Design review: a minibinder for a gamma-glutamylcyclotransferase family protein

The chemical problem at this site was to cover aromatic and aliphatic side chains, mostly on loops, while accommodating the arginines and polar backbone beside them. The target was a gamma-glutamylcyclotransferase family protein from a Planctomycetota bacterium, and the binder had 64 residues. All structures and outcomes were computed, with no experimental confirmation.

Target sequence: MPRNFWLWKGKTSRKRFETMENSIRLWVYGTLKQGGRLHDAMNGASFMGEYRSVAGYQLVRVGWYPGLVASVSEDTSQTVAGELYDVPERMLEHLDQVEGAPFLFRREQIFLVGFSDPVEAYFYQGAIDGKPVVPNGEWPVA

Starting binder: MDYSYLEEMSTEELEELDDLISAAMEAGRPLNFEFKGITYDEGWSANPLSIAVQLELLKRERQQ

Folding the sequences together gives this model.
């Protein structure tokens, strides 16, 4: 039984819209992960599982946080480990603030192994010269 | 918080400030240092400051 049957068309039927707010799929790989320093910013999002990116992406160590970039070298076999969340759109303003988006990081589309729907991730927008590549695309968390 | 004072720092000073912030963040501790006459302590929110420093550095990279 829909919770807001009138919802819009009074709006009272649905297609599995137990939560009728708009949401996005956000894949996180660094400080927003469980155990990450900024994970509290994900409170209110629903964990959907662990996924690796498709090949062609790498993490660099920017500082106390990593940055996701598309691979820029001939080694395009790298993948990145992360966590997928269903994130209500109402949270995105705060998450963008936490990530300094859109100028420090920018939410862009990425594909994950084993997940067919489009997802978003925060891509680092700064220079990567001289920044170490994070081993195995796996950012450590406590 | 107004971060416009960061525009007064040299790029090298911003990099030094970033290193100090990063050390505190990696240790999981509040800020606790003085730099260029400003005391950075637990009254500062470290993530917004870190972002402000990185955005100023990014702005300078894009102007070169």
């Amino acid at each position: 039984m829909p919770r807001n049957f009138w919802l819009w068309k009074g709006k009272t039927s649905r297609k599995r819209f137990e939560t009728m707010e708009n949401s996005i799929r956000l894949w996180v790989y660094g400080t927003l992960k469980q155990g990450g320093r900024l994970h509290d910013a994900m409170n209110g999002a629903s964990f959907m599982g662990e996924y690796r990116s498709v090949a062609g992406y790498q993490l660099v160590r920017v500082g106390w946080y990593p940055g996701l970039v598309a691979s820029v070298s001939e080694d395009t076999s790298q993948t990145v480990a992360g966590e997928l969340y269903d994130v209500p759109e109402r949270m995105l303003e705060h998450l963008d603030q936490v990530e300094g988006a859109p100028f420090l990081f920018r939410r862009e589309q990425i594909f994950l192994v084993g997940f067919s729907d489009p997802v978003e991730a925060y891509f680092y927008q700064g220079a990567i010269d001289g920044k170490p590549v994070v081993p195995n695309g796996e950012w450590p968390v406590a | 918080m107004d971060y416009s004072y960061l525009e007064e720092m040299s790029t090298e000073e911003l990099e030094e400030l970033d290193d100090l912030i990063s050390a505190a963040m990696e240790a999981g501790r509040p800020l606790n240092f003085e730099f260029k006459g400003i005391t950075y302590d637990e009254g500062w929110s470290a993530n917004p400051l870190s972002i402000a420093v990185q955005l100023e550095l990014l702005k300078r990279e894009r102007q070169q």

In the starting model, binder helix 2 lay against target W64 and R37. Binder helix 3 also met W64 and ran past target V98, G100, F103 and L104. Each candidate made substitutions in the current lead, the best binder up to that point.

1. I51→W seemed to hurt predicted binding severely and was dropped. On helix 3, the isoleucine had rested against target V98, G100 and L104. With tryptophan, the binder could not be placed reliably, suggesting that the indole was too bulky for that space.

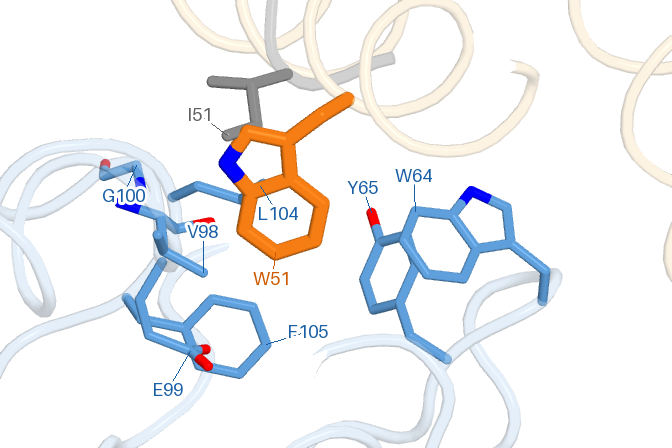
I51→W near target W64, V98 and L104, with the old side chain gray, the new one orange and target residues blue. Throughout, dashed lines are the polar contacts of just the one model drawn; some don't hold up in repeat predictions, and the text doesn't count them.

2. Next came S50→T, which helped predicted binding and gave a new lead. This helix 3 residue kept its hydrogen bond and packing with target W64 and also reached Y65. Threonine's extra methyl probably added nonpolar contact without sacrificing the hydroxyl. Elsewhere, binder E26 lost its backbone hydrogen bond to target R37.

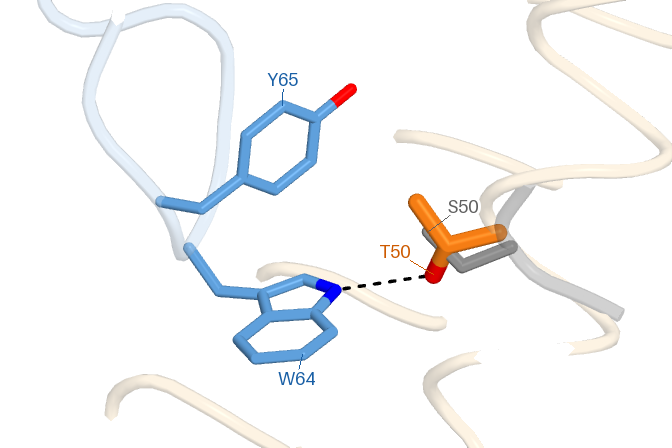
S50→T beside target W64 and Y65.

3. Judged against the current lead, Q54→P greatly diminished predicted binding and was rejected. The glutamine had leaned on target L104, and the variant had no dependable binding mode. Proline lacks a backbone amide hydrogen and probably distorted helix 3 in the middle of its binding face.

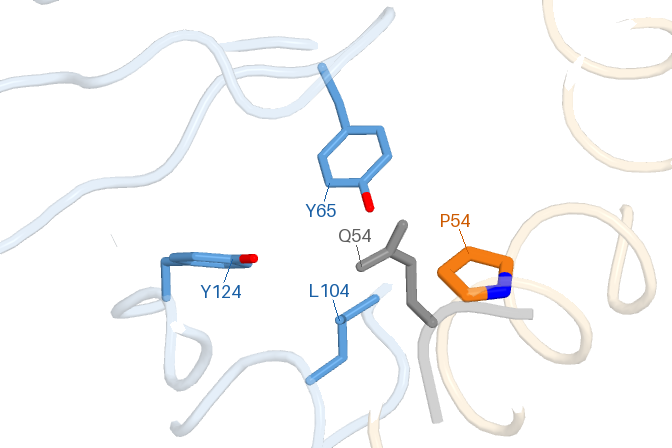
Q54→P with target Y65, L104 and Y124.

4. L58→V appeared very damaging to modelled binding, so the leucine stayed. It had contacted target F103 from helix 3, whereas valine left the complex uncertain. A shorter, beta-branched side chain may have both fallen short of the ring and suited the helix less well.

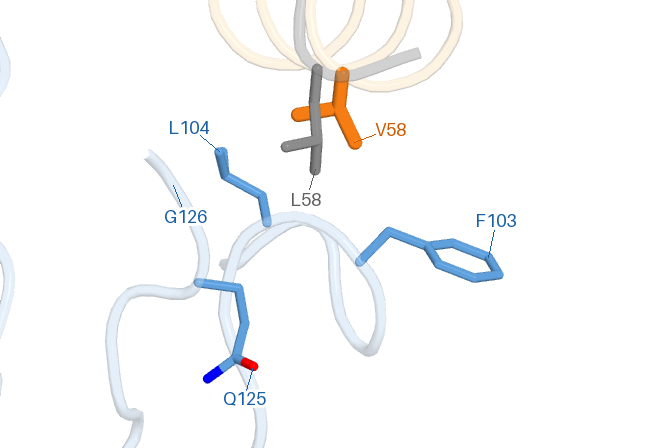
L58→V near target F103, L104 and Q125.

5. The combination of S22→R, N47→L, T50→V and Q54→F hurt predicted binding badly and was discarded. In the lead, S22 on helix 2 grazed target G63 and W64. On helix 3, N47 hydrogen-bonded to the target's V98 backbone, T50 did so to W64, and Q54 touched L104. No credible complex emerged for the variant. Losing the hydrogen-bonding groups was a plausible cause, but no single substitution could be blamed.

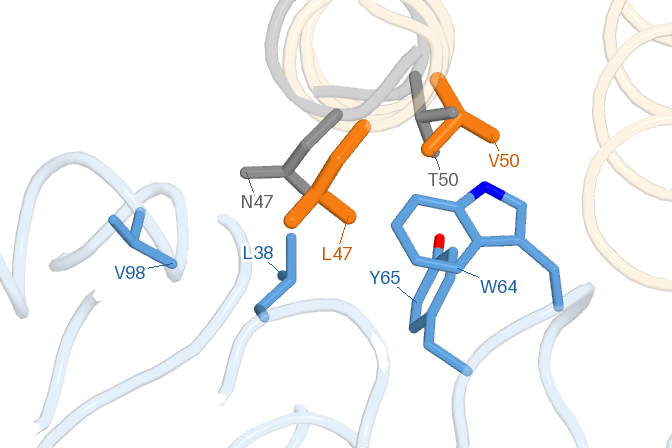
N47→L and T50→V laid onto the earlier design's pose, with target L38, W64, Y65 and V98.

6. Relative to the current lead, E26→K weakened predicted binding and was not kept. In that lead, the helix 2 glutamate formed a salt bridge with target R61, while lysine only brushed G63. Reversing the charge removed the pairing and may have added repulsion.

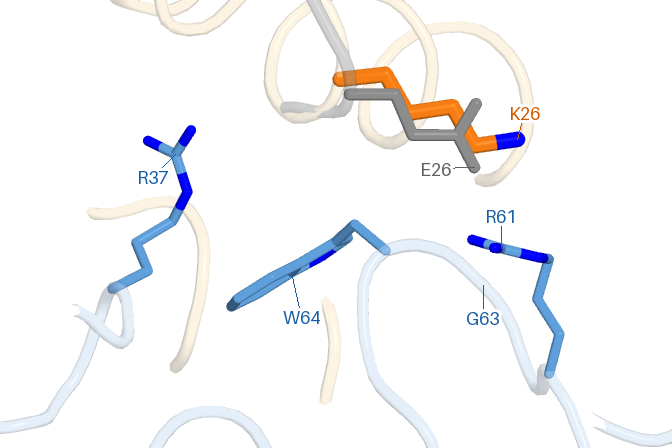
E26→K among target R37, R61, G63 and W64.

7. N47→T seemed to cost a great deal of predicted affinity and was set aside. Threonine still sat against target L38 and W64, but the hydrogen bond to the V98 backbone was gone. Asparagine's longer reach from helix 3 apparently supplied something that packing alone could not.

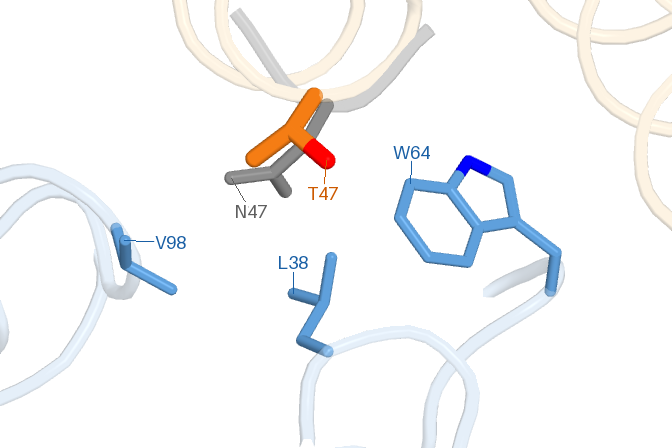
N47→T with target L38, W64 and V98.

8. As for S22→T, it improved predicted binding and was carried forward. Serine had only skimmed target G63 and W64, whereas threonine settled against W64. The added methyl likely filled a small gap between helix 2 and the indole.

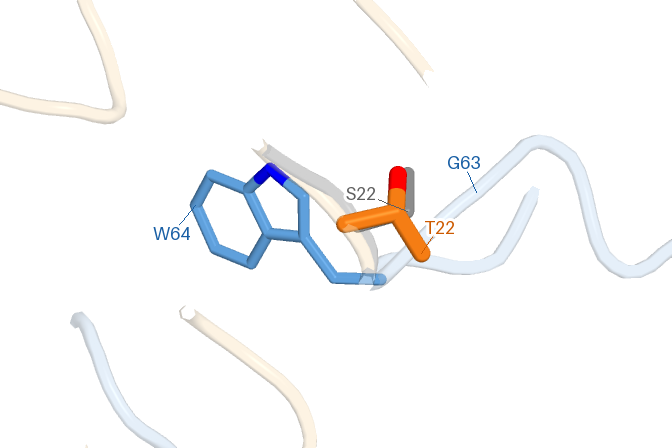
S22→T beside target G63 and W64.

9. Compared with the current lead, T50→V with R62→Y sharply reduced predicted binding, and neither was retained. On helix 3, T50 had hydrogen-bonded to target W64 and nestled against W64 and Y65, while R62 scarcely reached target F103 and Q125. The variant's placement was unreliable. Valine has threonine's shape without its hydroxyl, which made that loss a suspect, although the tyrosine could also have contributed.

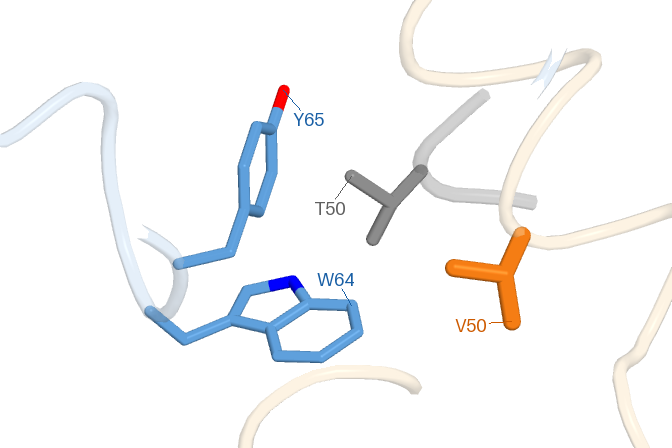
T50→V beside target W64 and Y65.

10. T22→W looked strongly harmful to computed binding and was dropped. Threonine had fitted against target W64, but tryptophan yielded no convincing complex. This helix 2 position seemed to have room for an extra methyl but not for a fused ring system.

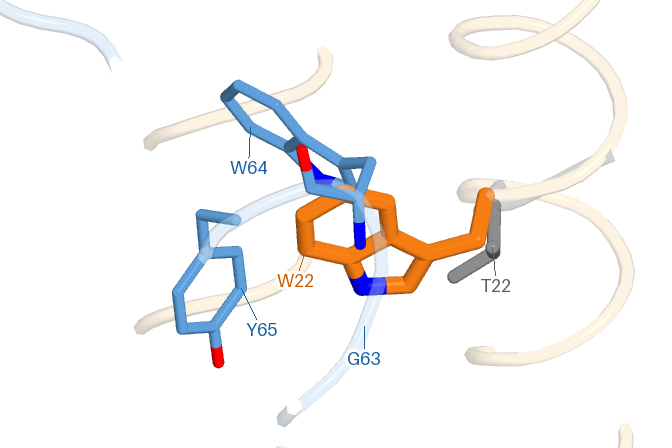
T22→W laid onto the earlier design's pose, with target G63, W64 and Y65.

11. The pair E26→D and L55→Y helped predicted binding and became the current lead. In the preceding lead, E26 on helix 2 made only glancing contact with target R37 and G63, and aspartate recovered the salt bridge to R61. On helix 3, leucine had touched target F103 and L104, while tyrosine lay against F103 alone. Charge pairing, aromatic contact or both could have produced the gain.

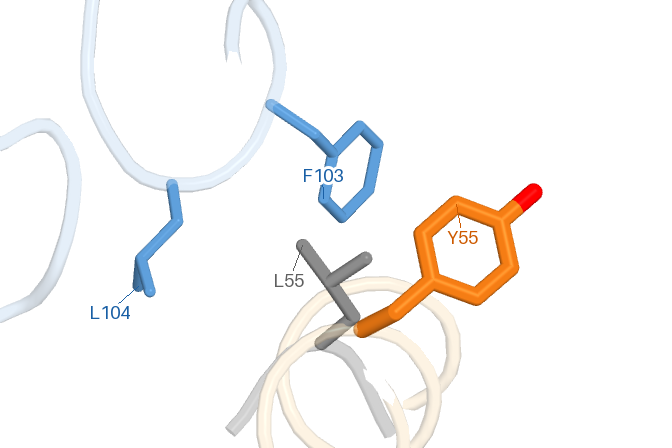
L55→Y with target F103 and L104.

12. Against the current lead, I21→L with L58→F gave far poorer predicted binding, and the candidate was rejected. I21 on helix 2 had been at the fringe of target W64, and L58 on helix 3 had covered F103 and L104. The variant could not be positioned with confidence, so no new contacts were available to explain the loss.

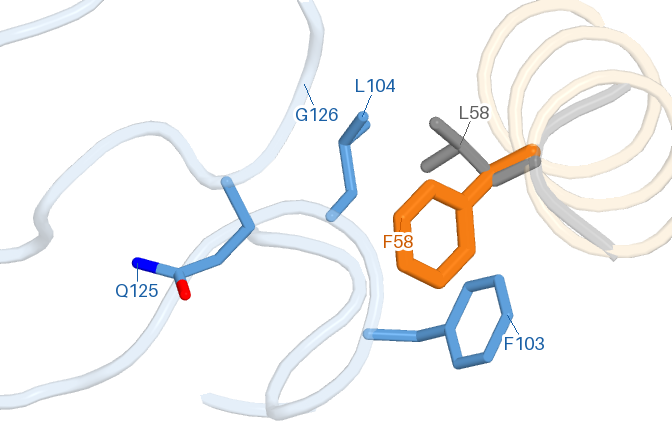
L58→F laid onto the earlier design's pose, near target F103, L104 and Q125.

13. E13→D, D26→E, S45→D and V53→I together seemed to hurt predicted binding, leaving the lead unchanged. Binder positions 13 (helix 2), 45 (a loop) and 53 (helix 3) had no persistent target contact before or after. Position 26 paired with target R61 using either acid. The contacts did not explain the decline.

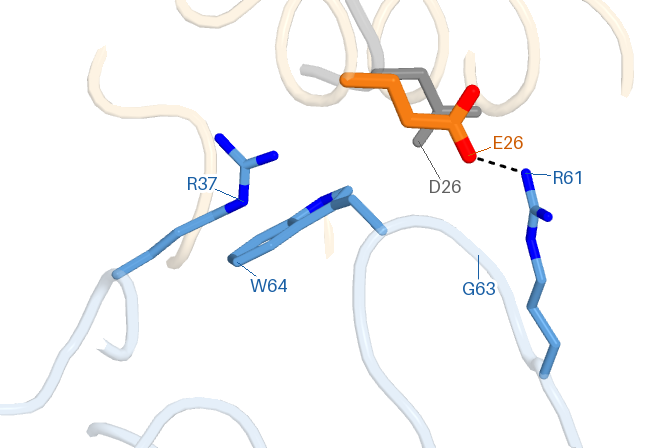
D26→E among target R37, R61, G63 and W64.

14. Then came I21→L, P48→D, V53→I and L58→F, which improved predicted binding and were all carried forward. Position 21 lost its faint contact with target W64, and helix 3 positions 48 and 53 still had no steady partner on the target. F58 met target F103 without leucine's contact to L104. Elsewhere, binder I51 gained contact with F103, and T50 stopped packing against W64 but kept its hydrogen bond. Since I21→L and L58→F had fared badly as a pair, P48→D, V53→I or both apparently changed how they were tolerated, perhaps by adjusting helix 3.

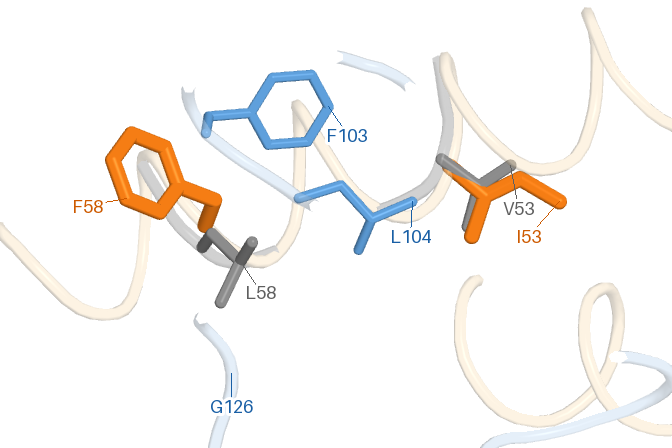
L58→F and V53→I with target F103, L104 and G126.

15. Judged against the current lead, D26→G greatly weakened predicted binding and was discarded. Aspartate had paired with target R61, and glycine left no trustworthy arrangement of the two proteins. Both the missing charge and a more flexible helix 2 may have mattered.

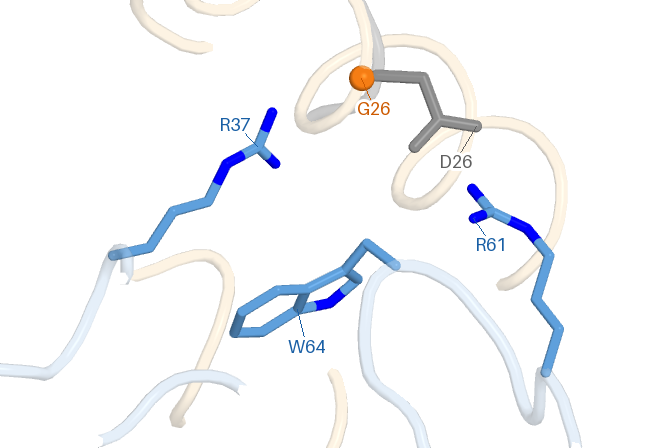
D26→G laid onto the earlier design's pose, with target R37, R61 and W64.

16. M25→L, T50→V, I51→K and F58→Y appeared to damage predicted binding severely and were not adopted. M25 on helix 2 had lain against target R37 and W64, with a backbone hydrogen bond to R37. On helix 3, T50 had engaged target W64 and Y65, I51 had met G100 and F103, and F58 had touched F103. No reliable complex remained. Burying a lysine or removing the hydroxyl could have been costly, but the effects were not separable.

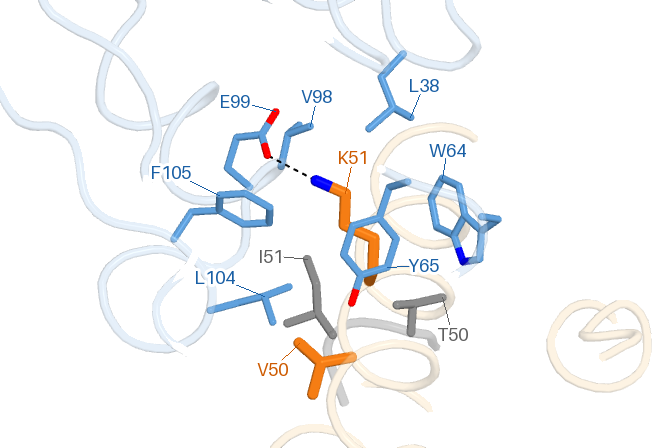
I51→K and T50→V near target W64, Y65, V98 and L104.

Candidate 14 was the best design overall, with a confidently modelled interface and far better predicted binding than the start. It carried I21→L, S22→T, E26→D, P48→D, S50→T, V53→I, L55→Y and L58→F.

Final binder: MDYSYLEEMSTEELEELDDLLTAAMDAGRPLNFEFKGITYDEGWSANDLTIAIQYELFKRERQQ

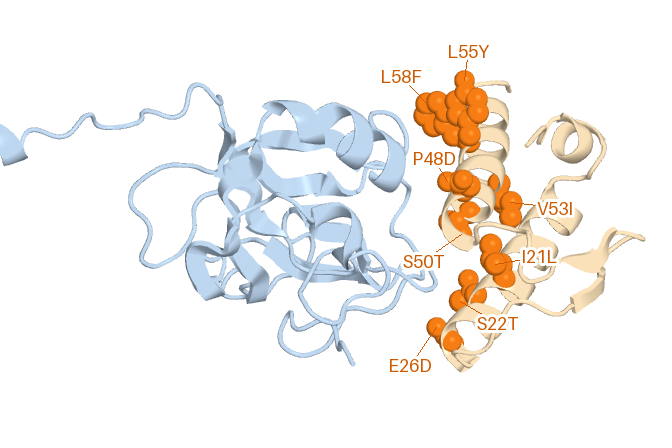
The whole final complex, with the target pale blue, the binder pale orange and side chains that differ from the start as orange spheres.

The predictions favored a binder that surrounded target W64 with modestly sized side chains: threonine at 22 for packing, threonine at 50 to hydrogen-bond to W64 and touch Y65, and asparagine at 47 to reach the V98 backbone. Binder M25 spanned target R37 and W64, though it was never varied alone. They also favored an acid at 26, facing target R61. Around target F103 and L104, the preferred surface combined binder I51, Q54, Y55 and F58, with the two aromatics supported only in combination with other substitutions.

The predictions argued against tryptophan at binder positions 22 or 51, lysine or glycine at 26, threonine at 47, proline at 54 and valine at 58. Valine at 50 was never tried alone, but every candidate containing it was predicted to bind far worse.